# Fitting a nanobody to an OB-fold protein

The nanobody covers a patch of strands and neighboring loops on a Zn-ribbon domain-containing OB-fold protein from Actinomycetes. This surface mixes hydrophobic side chains with acidic ones.

Target: MTSVLEHELLRDDILAIEPFRLIGTRCEPAGHVTFPRRDFCPTCHSADVENCDLPLDGTLETFTTVRQAPPGLAVPYMLGFVKLDGPVVLLSRIVGGDRVAPQIGARVHAIPYLLNSSGKELLAFAFELVEEDRNA

Starting nanobody: QVQLVESGGGLVQPRGSLRLSCAASGFTGRITIMSWYRQAPGKEREMVSTIVLYNDSTNYSDSVKGRFTISRDNAKNTVYLHMNSLKPEDTAVYYCNAITTTGVPWGQGTQVTVSS

In silico complex, binder last:
Amino acid sequence: MTSVLEHELLRDDILAIEPFRLIGTRCEPAGHVTFPRRDFCPTCHSADVENCDLPLDGTLETFTTVRQAPPGLAVPYMLGFVKLDGPVVLLSRIVGGDRVAPQIGARVHAIPYLLNSSGKELLAFAFELVEEDRNA
Amino acid sequence: QVQLVESGGGLVQPRGSLRLSCAASGFTGRITIMSWYRQAPGKEREMVSTIVLYNDSTNYSDSVKGRFTISRDNAKNTVYLHMNSLKPEDTAVYYCNAITTTGVPWGQGTQVTVSS
């Protein structure tokens, strides 16, 4: 039986779906955690590293609306820097801005995201704005 | 933990219509993508249609474009496949699939048979 997942992953070295995980690097000497996963620590340059799963919750530090993009990418879309609950800051697409007004400091959560690039659908990740003050 | 239950399959005449439903229950995470797949006897499972729940964009395989429509109930974790102009080659077991933050559950399938 082949895999039941029909969508190709954008990056299978930094992303998993069963279960959903973002994969970074932890260095053994100092415990630095970075993203994306690499074969070395970019902070201390050690090659003594291992894979680690990253937190999926974070805080939106900045965002912008992209209105001009390379051919094959639909616009507009939102990009932002997300400070994960931990030391990692990463750049991601941000979704959910039509339900929750984006603002600096908003809570976000990583989700599987279907990226359409030149008519091909690739499974990636995005961060969705969380209704932190929802009454539910 | 997430369970998907398909319904709405059955026997139908050519050029007929059916509506399949897929209800998600037991969910504690976020469902972000739901899809319909089908598998005819002796063939590999193939994608039929996908809906992206965070923006409602949809996609269809070429074999069903213009005949099938995927939609969802905004108030529920339920997705529908509206199948029109059915052909004998649409005969298959139809499976619902979800991509969630906690896993990739599948339903048990519902049989659709289009008489020749």

Initially, the binder's CDR loops gather around target residues Ile111 to Leu114, while its framework meets target Val4 and Glu6. Numbering is sequential along each chain. All structures and outcomes here are computed, not measured. Each variant is compared with the working design, the best so far.

## 1. T50S and S57N

What do two polar substitutions in CDR2 accomplish?

Prediction: The pair is disfavored by the calculation. Binder Thr50 only grazes target His7 and Leu114, and binder Ser57 has no stable partner. The variant cannot be placed reliably, and these sparse contacts do not explain why.

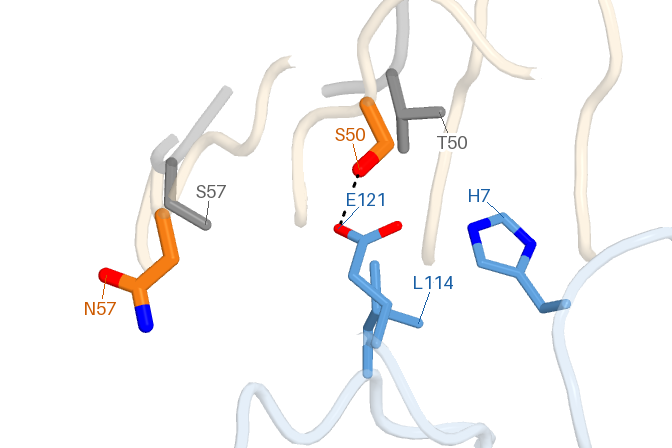
T50S and S57N, with old side chains gray, new ones orange, and target His7, Leu114 and Glu121 blue. The close-ups each come from a single predicted structure, whose polar contacts are dashed; only those that persist from model to model count as bonds in the text.

## 2. G103P

How does CDR3 respond to proline?

Prediction: The calculation disfavors G103P. The glycine lightly touches target Ile17, whereas proline leaves the binding arrangement uncertain. The loop may need glycine's backbone freedom.

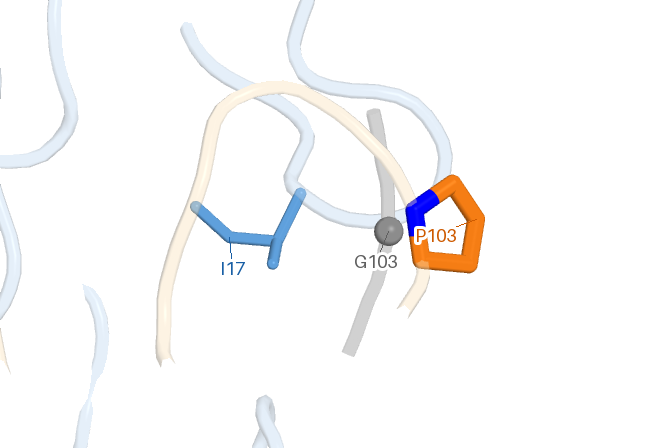
G103P beside target Ile17.

## 3. I99L and T101W

What if CDR3 takes leucine and tryptophan?

Prediction: This variant is disfavored. Beforehand, binder Ile99 rests against target Pro112 and Leu123, and binder Thr101 against target Ile111. No dependable complex emerges afterward, so either new shape could be responsible.

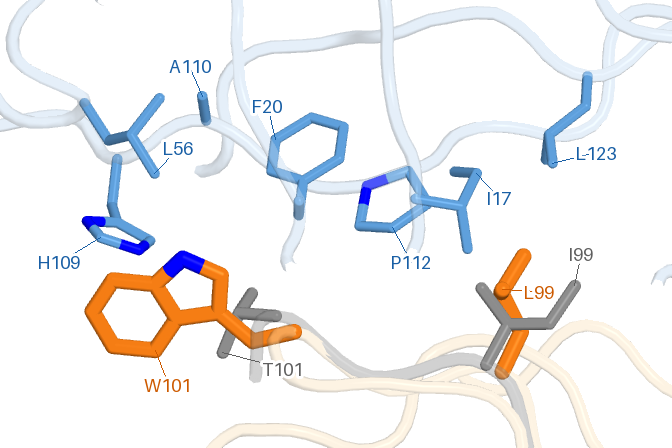
I99L and T101W near target Phe20, His109, Pro112 and Leu123.

## 4. V52N and T102R

What follows from asparagine in CDR2 and arginine in CDR3?

Prediction: The calculation favors the pair, and both enter the working design. Binder Val52 lies against target Leu114, while asparagine only brushes that residue and Tyr113. Binder Thr102 skims target Pro19, and arginine finds no lasting partner.

The benefit may arise elsewhere: binder Ile33 now meets target Tyr113, binder Thr50 meets target His7, and binder Tyr37 hydrogen-bonds to the backbone of target Glu6. However, binder Tyr54 loses its bond to the backbone of target Leu114.

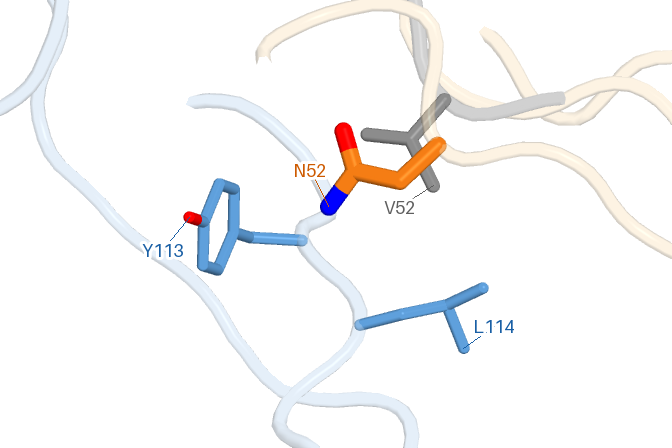
V52N beside target Tyr113 and Leu114.

## 5. T32S

Does removing one methyl group from CDR1 matter?

Prediction: T32S is strongly favored and is kept. Both residues hydrogen-bond to the backbone of target Pro112. Binder Asn52 now settles against target Tyr113, binder Ile99 reaches target Leu5, and binder Arg30 switches its salt bridge from target Glu128 to Asp98. Serine plausibly preserves the bond while giving its neighbors room to adjust.

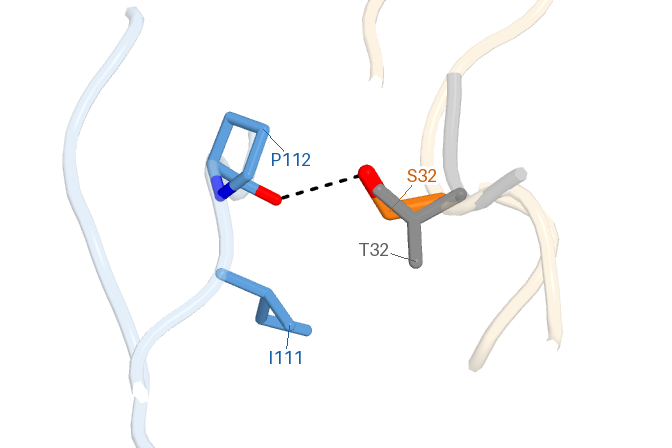
T32S beside target Ile111 and Pro112.

## 6. Y54A and I99L

What happens when CDR2 loses a ring and CDR3 takes leucine?

Prediction: The calculation strongly disfavors this combination. Binder Tyr54 covers target Val95, Ile111, Tyr113 and Glu128, hydrogen-bonding to the last, while binder Ile99 contacts target Leu5 and Pro112. The variant gives no trustworthy placement, and this comparison cannot separate the two substitutions.

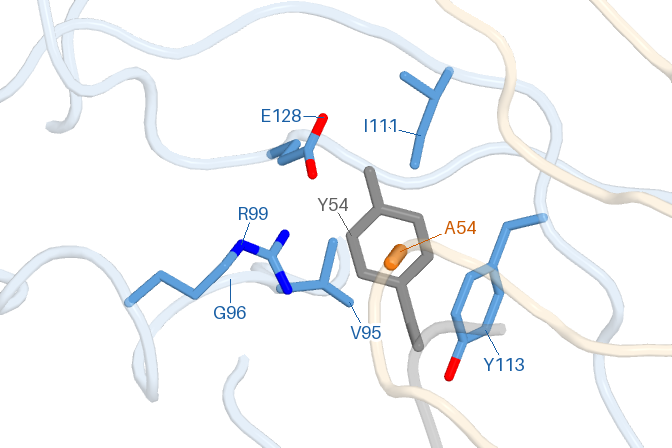
Y54A among target Val95, Ile111, Tyr113 and Glu128.

## 7. Y54A and N55D

And if that alanine comes with a neighboring aspartate?

Prediction: This pair is favored and carried forward. Alanine retains contact with target Val95 and Glu128. Binder Asp55 keeps asparagine's hydrogen bond to target Tyr113 and also presses against it. In the binder's framework, Arg45 gains a salt bridge to target Glu6, and Tyr37 shifts its hydrogen bond to target His7. Binder Ser32 trades its bond to target Pro112 for packing.

The binder's Tyr54 ring is thus dispensable here, although neither substitution earns the credit alone.

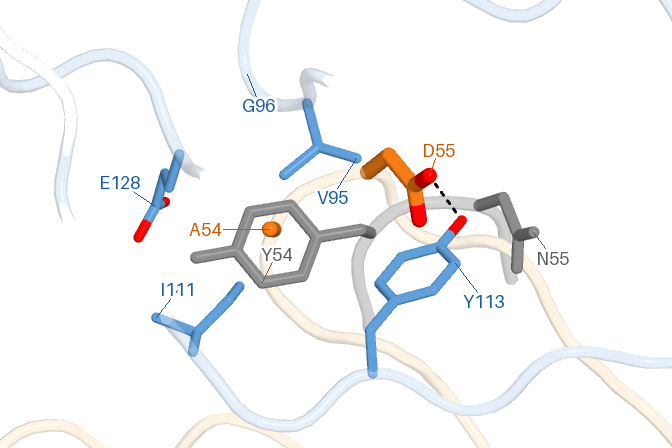
Y54A and N55D near target Val95, Tyr113 and Glu128.

## 8. S57N and T101K

What do longer side chains in CDR2 and CDR3 bring?

Prediction: The calculation is indifferent, so the working design stands. Asparagine loses serine's hydrogen bond to target Tyr113. Lysine keeps threonine's packing and backbone-to-backbone bond with target Phe20 and also reaches target His109. These effects may be small or may cancel.

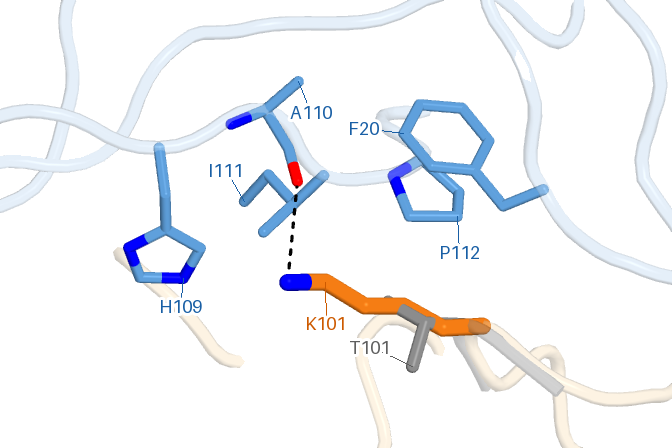
T101K near target Phe20 and His109.

## 9. N52S and T101I

Suppose CDR2 takes serine and CDR3 isoleucine: what then?

Prediction: The variant is heavily disfavored. Binder Asn52 by now lies against target Tyr113 and Leu114 and hydrogen-bonds to the latter's backbone, but serine merely grazes Tyr113. Isoleucine preserves the contacts with target Phe20. Suspicion therefore falls on the shorter serine, without proof.

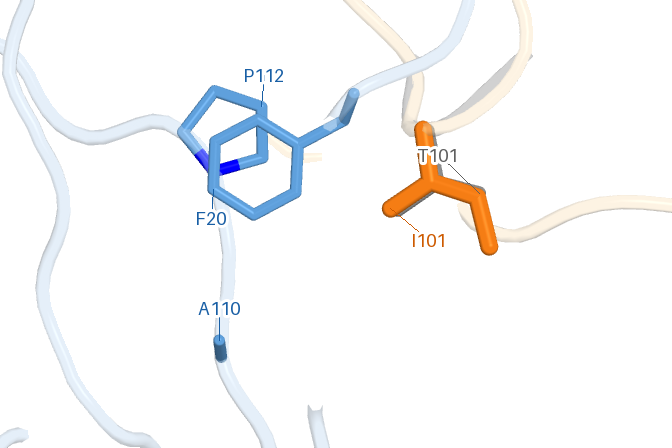
T101I near target Phe20, Ala110 and Pro112.

## 10. T101K

What does lysine do alone?

Prediction: T101K is roughly neutral and is not adopted. The added contact with target His109 brings no evident benefit. The bond to target Phe20 persists, presumably because it uses only backbone atoms.

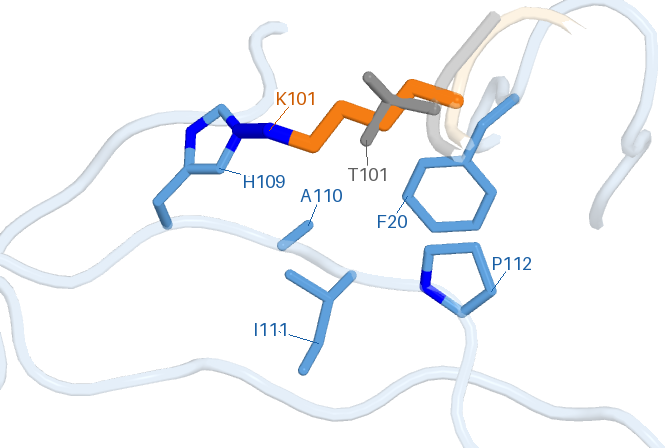
T101K beside target Phe20, His109 and Ile111.

## 11. I99L

Are isoleucine and leucine interchangeable in CDR3?

Prediction: On its own, I99L is disfavored. Leucine retains target Pro112 and Leu123 and adds Leu5 and Ile17, yet binder Thr50 loses its packing against target Glu121. Different branching may nudge the interface out of position, so more local contact need not mean a better design.

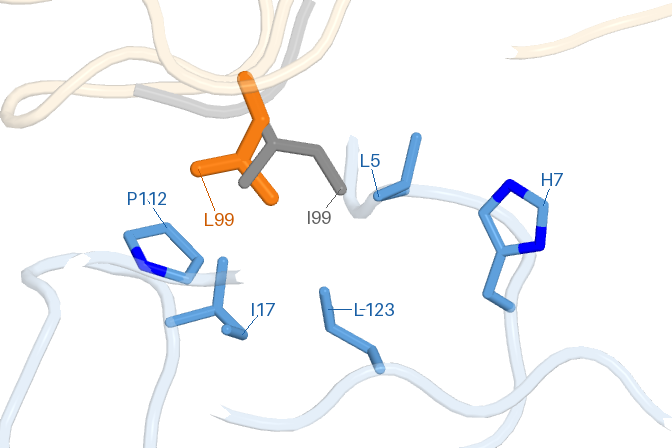
I99L among target Leu5, Ile17, Pro112 and Leu123.

## 12. N52F and V104S

How does an aromatic residue in CDR2 combine with serine in CDR3?

Prediction: The calculation disfavors them by a wide margin. Phenylalanine's side chain cannot reproduce asparagine's bond to target Leu114, and serine offers less surface than the valine resting on target Leu5 and Glu18. Without a reliable modelled complex, both explanations remain inferences.

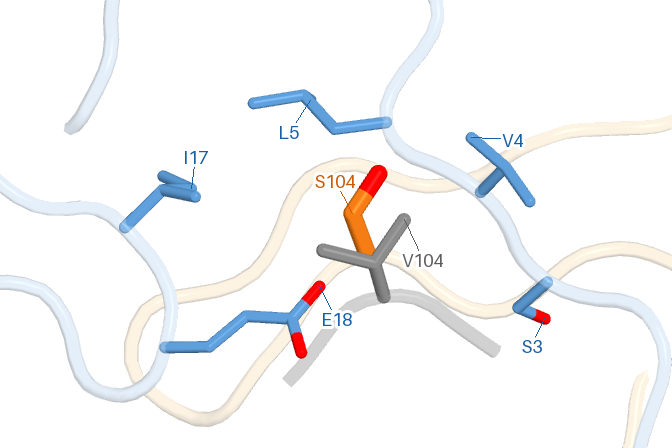
V104S near target Ser3, Leu5 and Glu18.

## 13. N52Y and G103V

What about tyrosine there, with valine replacing the CDR3 glycine?

Prediction: This pair is strongly disfavored. Tyrosine still contacts target Tyr113 and Leu114 but lacks the backbone hydrogen bond, and binder Thr50 loses its bond to target Glu121. Valine only skims target Ser3 and Glu18. Lost bonds or a stiffer loop could contribute.

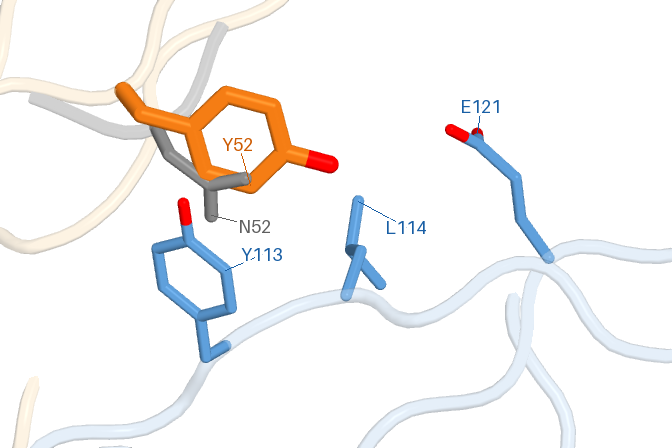
N52Y beside target Tyr113, Leu114 and Glu121.

## 14. N59D and T100V

What comes of adding a charge to CDR2 and removing a hydroxyl from CDR3?

Prediction: The calculation disfavors the variant. Aspartate keeps asparagine's hydrogen bond to target Asn116 but puts negative charge near target Glu121, which loses its contacts with binder Thr50. Valine gives up threonine's faint contacts with target Ile17 and Pro112. Repulsion is a plausible cause, though not isolated.

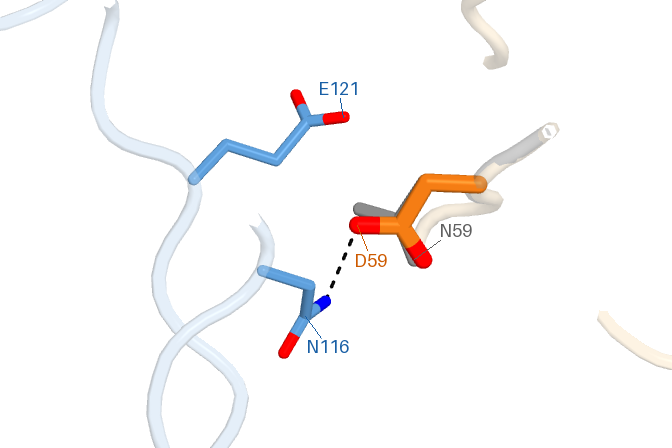
N59D beside target Asn116 and Glu121.

## 15. I99D

How does aspartate fare in place of the CDR3 isoleucine?

Prediction: I99D is disfavored. Packing against target Pro112 and Leu123 gives way to glancing contact with Leu5 and Pro112, and binder Arg45 loses its salt bridge to target Glu6. This hydrophobic patch probably offers a carboxylate little compensation for shedding water.

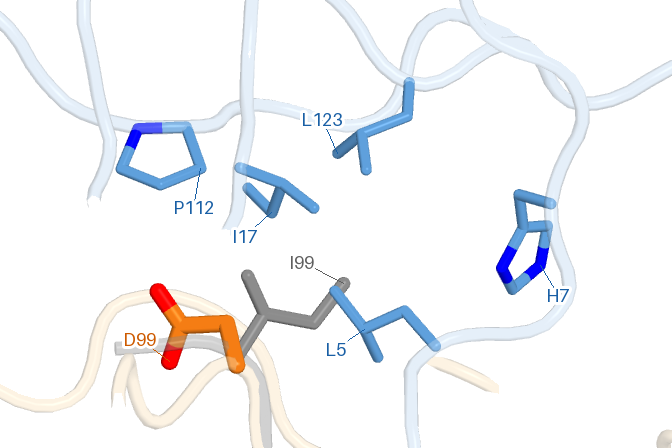
I99D among target Leu5, Pro112 and Leu123.

## What this target wants

The best design is variant 7, carrying T32S, V52N, Y54A, N55D and T102R. The calculation strongly favors it over the start and models its interface confidently.

Final nanobody: QVQLVESGGGLVQPRGSLRLSCAASGFTGRISIMSWYRQAPGKEREMVSTINLADDSTNYSDSVKGRFTISRDNAKNTVYLHMNSLKPEDTAVYYCNAITTRGVPWGQGTQVTVSS

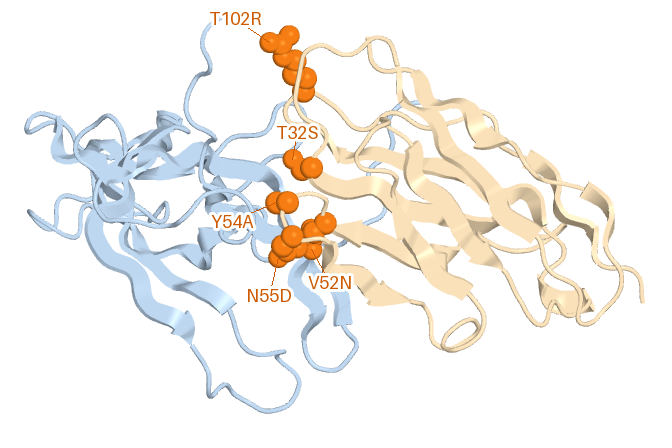
The final complex, with the target pale blue, the binder pale orange and substituted side chains as orange spheres.

The predictions favor compact, mostly polar side chains along target Pro112 to Leu114. On the binder, Ser32 has the clearest individual support. Asn52 bonds to the target backbone, and Ala54 with Asp55 is favored as a pair. Binder Ile99 suits the hydrophobic patch at target Pro112 and Leu123, while framework Tyr37 and Arg45 supply polar partners for target His7 and Glu6. Binder position 101 bonds through its backbone and accepts threonine or lysine.

In the binder, the predictions argue against leucine or aspartate at 99 and proline at 103. Less certainly, because the evidence comes from paired substitutions, they discourage serine or aromatic residues at 52 and negative charge at 59, beside target Glu121.